# Fitting a minibinder to a RelE/ParE family toxin

The surface this binder covers has a helical face, where nonpolar side chains lie among charged ones, and neighbouring loops, including a stretch near the C-terminus. It belongs to a RelE/ParE family toxin from a type II toxin-antitoxin system of Betaproteobacteria. The binder is a helical miniprotein of 70 residues.

Target sequence: MQWKFKTYVSPTGRAEVQDEIDALEVEVSIGFQVRIRYLATTPKNDWKKPHARKLQGVKDVYEIRFKANGVEFRPLGYFGPNEGEFTILIWAYKKQDIYDPANAIKSADKRRKQIVEGKGECTDLQIDGVNFPPIEE

Starting binder sequence: DLEREAQEIVEDIIRKIKDKERAIEMSEKVFRVYYRVRKEAAGSGTSPEETREAFHRQVREAQEEFERRQ

The predicted pose of the binder on its target:
Amino acid sequence: MQWKFKTYVSPTGRAEVQDEIDALEVEVSIGFQVRIRYLATTPKNDWKKPHARKLQGVKDVYEIRFKANGVEFRPLGYFGPNEGEFTILIWAYKKQDIYDPANAIKSADKRRKQIVEGKGECTDLQIDGVNFPPIEE
Amino acid sequence: DLEREAQEIVEDIIRKIKDKERAIEMSEKVFRVYYRVRKEAAGSGTSPEETREAFHRQVREAQEEFERRQ
Repeated sequence: MQWKFKTYVSPTGRAEVQDEIDALEVEVSIGFQVRIRYLATTPKNDWKKPHARKLQGVKDVYEIRFKANGVEFRPLGYFGPNEGEFTILIWAYKKQDIYDPANAIKSADKRRKQIVEGKGECTDLQIDGVNFPPIEE
Repeated sequence: DLEREAQEIVEDIIRKIKDKERAIEMSEKVFRVYYRVRKEAAGSGTSPEETREAFHRQVREAQEEFERRQ
């Protein structure tokens, strides 16, 4: 079983998360891609440190964890909207143990609710214009 | 195409190497080779065939070096 990765699209149709991912420096994108490949074959119950974590105090929000170029990246997402899917809700990192953007968790929770309520959308995660990770069979 | 081949190599690495940190390290090296070879080809007008050959050669060299550092 392989998780299908998606990214949040705002109610106005802006693919803000995909745009952020497209703009990553090469080393950051490499670190992200490898962690996505690893997590794609990882059962939900095994999304734990060091590469993932379920957040406390918010419903169904997980962080993906990796370090690149001295920066601790923390993209936030949730398992949905459909079975077998994980949607990245906001691109974030930690600076001195504080999320940047500061409201990352609140924003992720809001965006998750928007998708669940049919007011927000999501689209397939792409790297270099190709769905990532590739889904076979 | 070369991107798909790189992704398939990384998928195989993650499946076969049980030590998570080593699997991540080797996978990052494969992607670094891919991006390096792609950049060099864009700058030099190297044929797709030459680019693919350079990619596979450099991946093989990286894998051999990685295994020797056990």

All structures and binding effects described here are computed predictions, not laboratory measurements. Each candidate carries one or more swaps made in the template, the best design so far, and is compared with it.

## Around the target's Arg35 and Arg37

Problem: What happens when E28K reverses a charge on the binder's helix 2?

Solution: The candidate ranks far worse. In the template, Glu28 rests against the target's Ile30 and Val34 and forms a salt bridge with its Arg35. With lysine there, the binder cannot be placed reliably, plausibly because attraction to the arginine turns into repulsion.

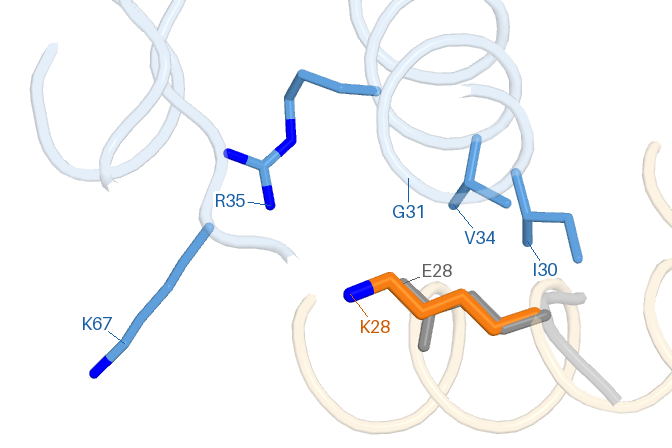
E28K beside the target's Ile30, Val34, Arg35 and Lys67, with the old side chain gray, the new one orange and target residues blue. Each close-up shows one of several predicted models, with close polar atoms joined by dashes; some don't hold up in repeat predictions, and the text doesn't count them.

Problem: On helix 1, Q7M trades an amide for a nonpolar side chain of similar length. Does it matter?

Solution: Predicted binding is essentially unchanged. Gln7 hydrogen-bonds to the target's Arg37 and lies against its Phe132 and Pro134. Methionine gives up the hydrogen bond and the Phe132 contact but leans on Arg37 and Pro134, perhaps an even exchange. The template keeps Gln7.

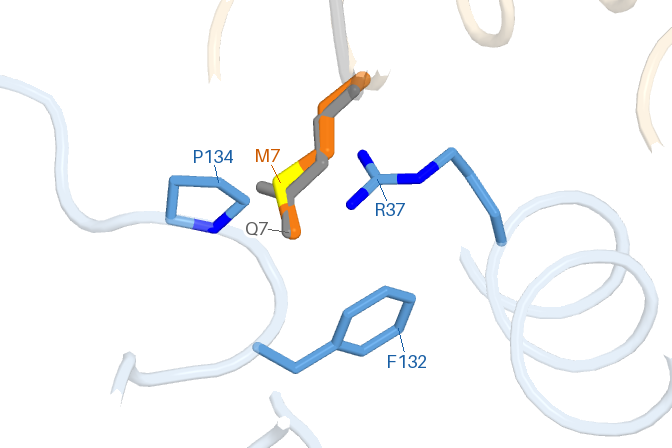
Q7M with the target's Arg37, Phe132 and Pro134.

Problem: How does Q7Y/R38N fare, with a ring added to helix 1 and a charge removed from helix 2?

Solution: It underperforms in silico. Tyr7 touches the target's Arg37 and Pro134 and hydrogen-bonds to its Gln33. The binder's Arg38 has a salt bridge to the target's Asp128, whereas Asn38 finds no lasting partner. Losing that bridge may be the cost, but the effects of the swaps cannot be separated.

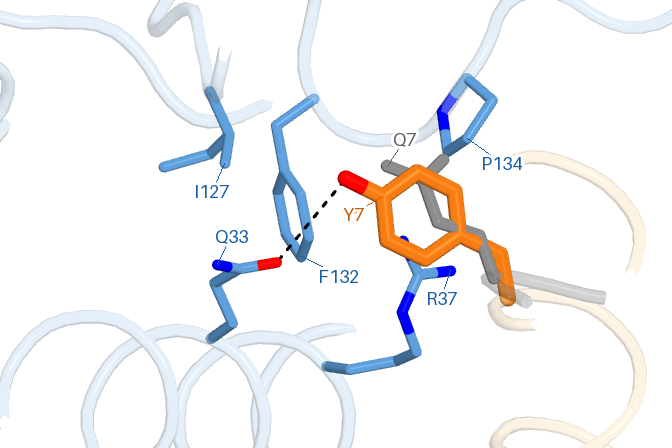
Q7Y among the target's Gln33, Arg37, Phe132 and Pro134.

Problem: What of Q7W/R32N, which brings a larger ring and removes a different arginine?

Solution: Predicted affinity is much lower. The template's Arg32 lies against the target's Glu27 and pairs with its charge, which asparagine cannot do. Tryptophan may also be awkward in the place Gln7 occupies beside the target's Phe132 and Pro134. The modelled complex is too uncertain to show whether either swap or both are responsible.

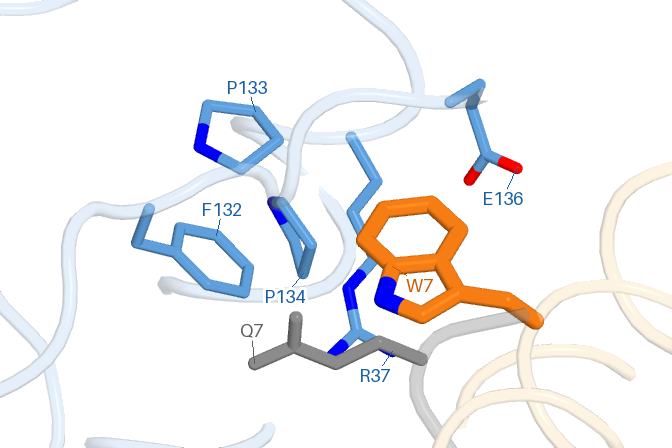
Q7W near the target's Arg37, Phe132, Pro133 and Pro134.

Problem: Q7E keeps the shape of glutamine and adds a negative charge. Which way does the ranking move?

Solution: It ranks far worse, and no dependable binding arrangement emerges. Glutamate might seem a natural partner for the target's Arg37, to which Gln7 hydrogen-bonds. However, this position also meets the target's Phe132 and Pro134, and shielding a charge from water against those nonpolar rings may cost more than a salt bridge would return.

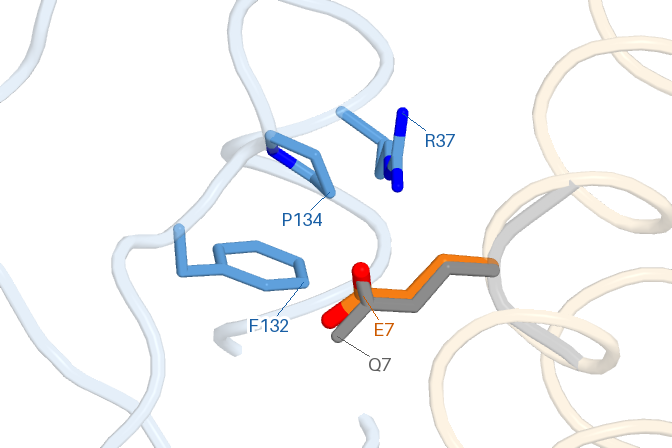
Q7E overlaid on the template's pose, with the target's Arg37, Phe132 and Pro134.

Problem: One residue along, what does the charge reversal E8R do?

Solution: Predicted binding is improved, and this candidate becomes the template. Glu8 sits near the target's Glu136, one negative charge facing another. Arg8 makes no persistent contact with the target, so the gain probably comes from relieving repulsion.

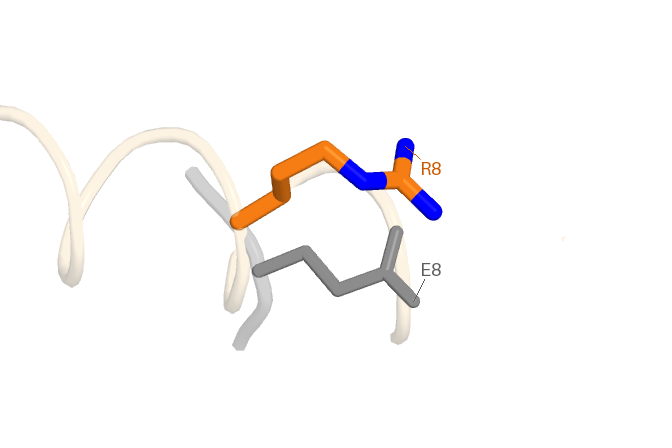
E8R, with no target residue near enough to be drawn.

## The helical face and the His51 loop

Problem: Back on helix 2, how does an aromatic ring serve in place of an acid, as in E28F?

Solution: The candidate underperforms badly in silico. Phenylalanine could in principle cover the target's Ile30 and Val34, as Glu28 does, but it cannot form the salt bridge to Arg35, and the binder's placement becomes uncertain. Taken with E28K, this suggests that nonpolar contact alone is not enough here.

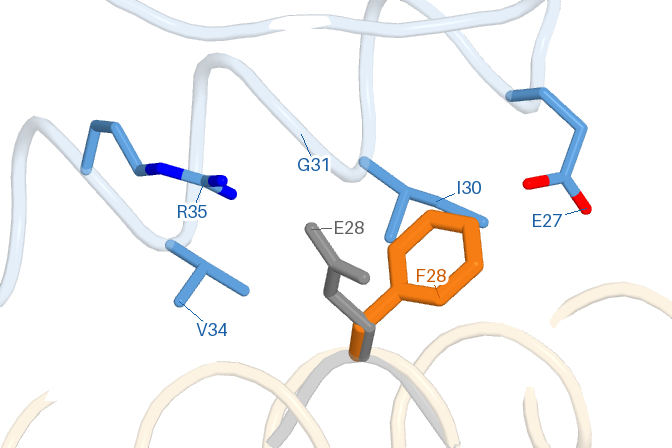
E28F overlaid on the template's pose, with the target's Glu27, Ile30, Val34 and Arg35.

Problem: Next door, S27W turns a small side chain into the largest. What follows?

Solution: Predicted binding is sharply reduced. Ser27 fits against the target's Val34, while the tryptophan version yields no trustworthy complex. The likely reason is space: where helices approach closely, a bulky ring can hold them apart.

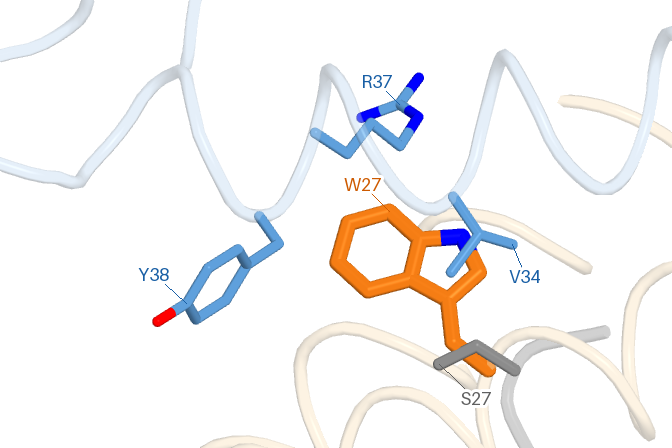
S27W beside the target's Val34, Arg37 and Tyr38.

Problem: E11K/E28D reverses a charge on helix 1 and shortens an acid on helix 2. How does the pair compare with the template?

Solution: It ranks far worse, with no clear position for the binder on the target. In the template, Glu11 forms a salt bridge with the target's Arg37, although it also lies near the target's Glu136. Lysine may repel that arginine, and Asp28 may be too short to match the bridge from Glu28 to the target's Arg35. Either could account for the loss.

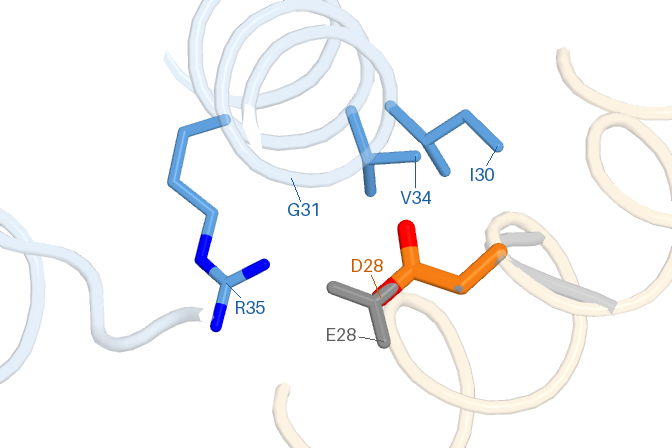
E28D overlaid on the template's pose, with the target's Ile30, Gly31, Val34 and Arg35.

Problem: What is the effect of E21Q, which converts an acid on helix 2 into its amide?

Solution: Predicted affinity is far lower. Glu21 hydrogen-bonds to His51 in a target loop, and Gln21 holds no steady contact. A carboxylate is generally a stronger hydrogen-bond acceptor than an amide, which may explain why so small a change in shape matters so much. The template still carries only E8R.

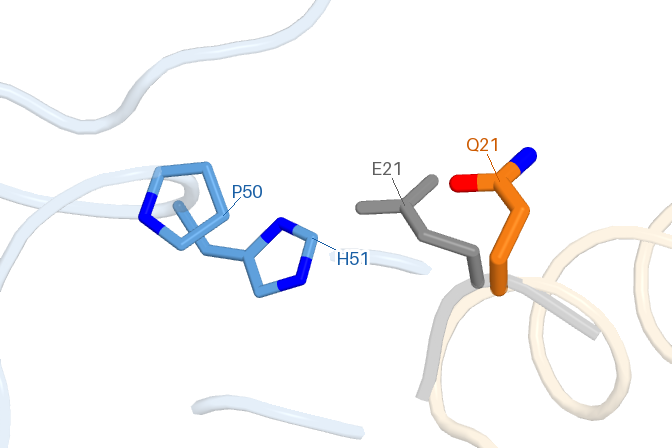
E21Q with the target's Pro50 and His51.

## Helix 1 and the target's C-terminal loop

Problem: Near the start of helix 1, E3F replaces an acid with an aromatic ring. How does it rank?

Solution: It ranks better and is carried forward. Glu3, close to the target's negatively charged Asp128 in the starting design, has no regular partner in the current template. Phe3 nestles against the target's Ile127, Val130 and Phe132, and covering this hydrophobic patch probably supplies the gain. Nearby, the binder's Glu11 settles against the target's Arg37, while Gln7 loses its hydrogen bond to that arginine.

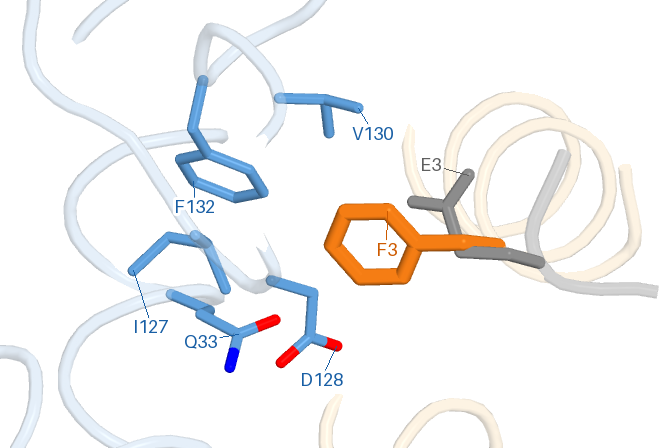
E3F among the target's Ile127, Asp128, Val130 and Phe132.

Problem: Tyrosine returns in Q7Y/E11D, this time alongside a shorter acid. What is the result?

Solution: The candidate outperforms the template in silico by a wide margin and takes its place. Where Gln7 touches only the target's Phe132 and Pro134, Tyr7 spreads across Arg37, Phe132, Pro133 and Pro134 and hydrogen-bonds to Arg37. Aromatic rings generally sit well against proline and arginine.

Asp11 keeps the salt bridge to the target's Arg37, no longer lies against that side chain, and escapes the like charge of its Glu136. The gain comes even though the binder's Arg15 now sits near the equally positive Arg37. Both swaps may contribute, and neither is tested alone. The earlier result with Q7Y/R38N shows how differently a swap can look with another partner and another template.

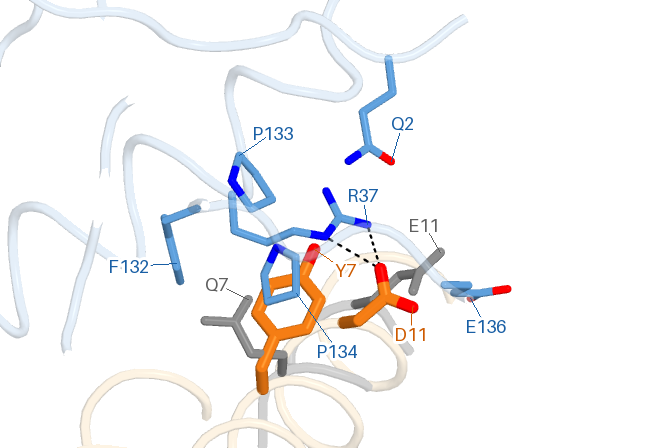
Q7Y/E11D with the target's Arg37, Phe132, Pro133, Pro134 and Glu136.

## The periphery and the Arg37 site

Problem: Does A54L, a larger nonpolar side chain on helix 3, change anything?

Solution: Predicted affinity stays about level, and the swap is not kept. Neither alanine nor leucine at this position is in sustained contact with the target.

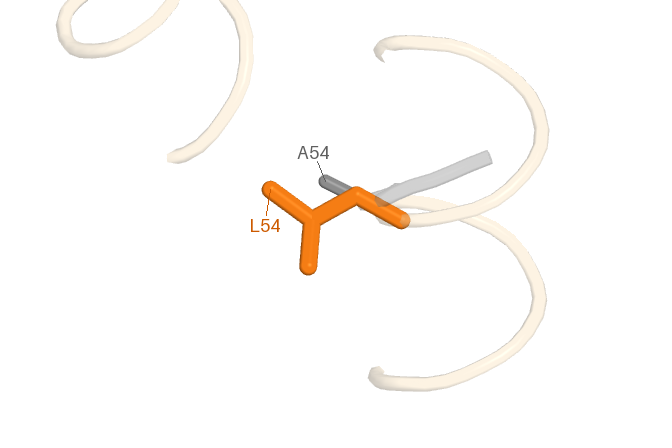
A54L, with no target residue within drawing distance.

Problem: And V33I, which adds a carbon to a side chain on helix 2?

Solution: The ranking is about the same, so Val33 stays. Neither side chain engages the target. The neighbouring binder residue Tyr34 loses its hydrogen bond to the target's Asp128, which suggests that this bond contributes little.

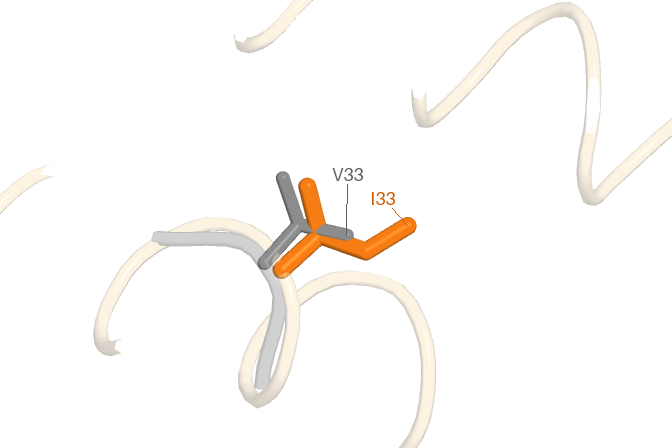
V33I, shown with no target residue close by.

Problem: What happens when D11W puts a large ring in place of the short acid on helix 1?

Solution: Predicted binding is reduced, and Asp11 is retained. Trp11 reaches the target's Gln2, Arg37, Thr41 and Glu136 and makes a backbone hydrogen bond with Arg37. The binder's Val10 also comes to touch that arginine, and its Arg15 is no longer close to it. Yet both the Asp11 salt bridge and the Tyr7 hydrogen bond to Arg37 disappear. Those polar links appear to be worth more than the broader contact.

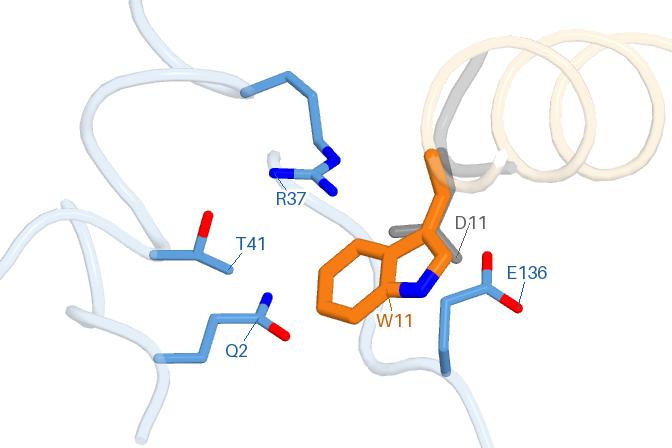
D11W beside the target's Gln2, Arg37, Thr41 and Glu136.

Problem: How does R4L/A41G fare, with a charge removed from helix 1 and a methyl group from helix 2?

Solution: It leaves predicted binding about unchanged, and neither swap is adopted. Arg4 only grazes the target's Val130, Pro134 and Ile135, while Leu4 rests on Pro134. Position 41 has no stable target contact as either alanine or glycine.

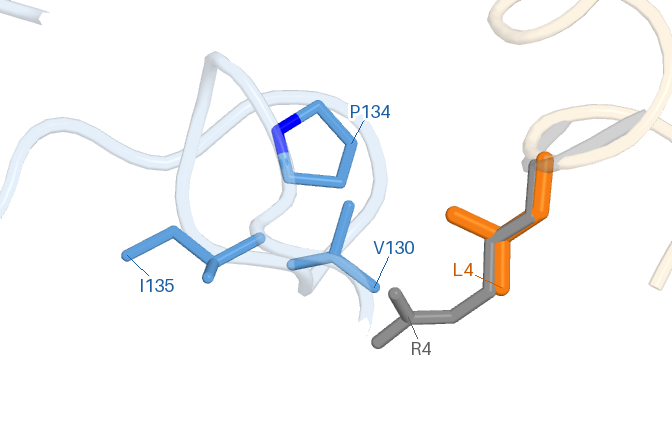
R4L with the target's Val130, Pro134 and Ile135.

## The whole interface

The best design carries E3F/Q7Y/E8R/D11 in place of Glu11, that is, E3F/Q7Y/E8R/E11D. It ranks far better than the starting binder, and its interface is predicted with confidence.

Final binder sequence: DLFREAYRIVDDIIRKIKDKERAIEMSEKVFRVYYRVRKEAAGSGTSPEETREAFHRQVREAQEEFERRQ

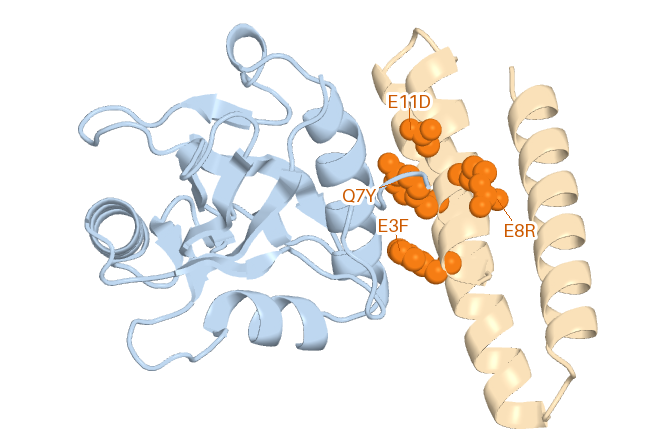
The final complex, with the target pale blue, the binder pale orange and the side chains changed by E3F/Q7Y/E8R/E11D as orange spheres.

On the binder's helix 1, the predictions favor aromatic side chains facing the target's C-terminal loop. Phe3 covers the patch formed by Ile127, Val130 and Phe132, and Tyr7 lies across the loop's prolines. Tyr7 and the short acid Asp11 together give the target's Arg37 a hydrogen bond and a salt bridge. At position 8, arginine is favored over an acid that faces the target's Glu136.

On helix 2, they favor keeping Glu21 for the target's His51, a small residue at position 27 against its Val34, and Glu28 for its Arg35. The binder's Arg32 and Arg38 pair with the target's Glu27 and Asp128 and look worth keeping, although neither is replaced on its own. The binder's Ile14, Lys20, Ile24, Phe31 and Tyr35 also cover the helical face, but no candidate tests them.

The predictions disfavor a negative charge at binder position 7, bulk at 27, losing the acid at 21 or 28, and trading the salt bridge at 11 for a larger contact surface.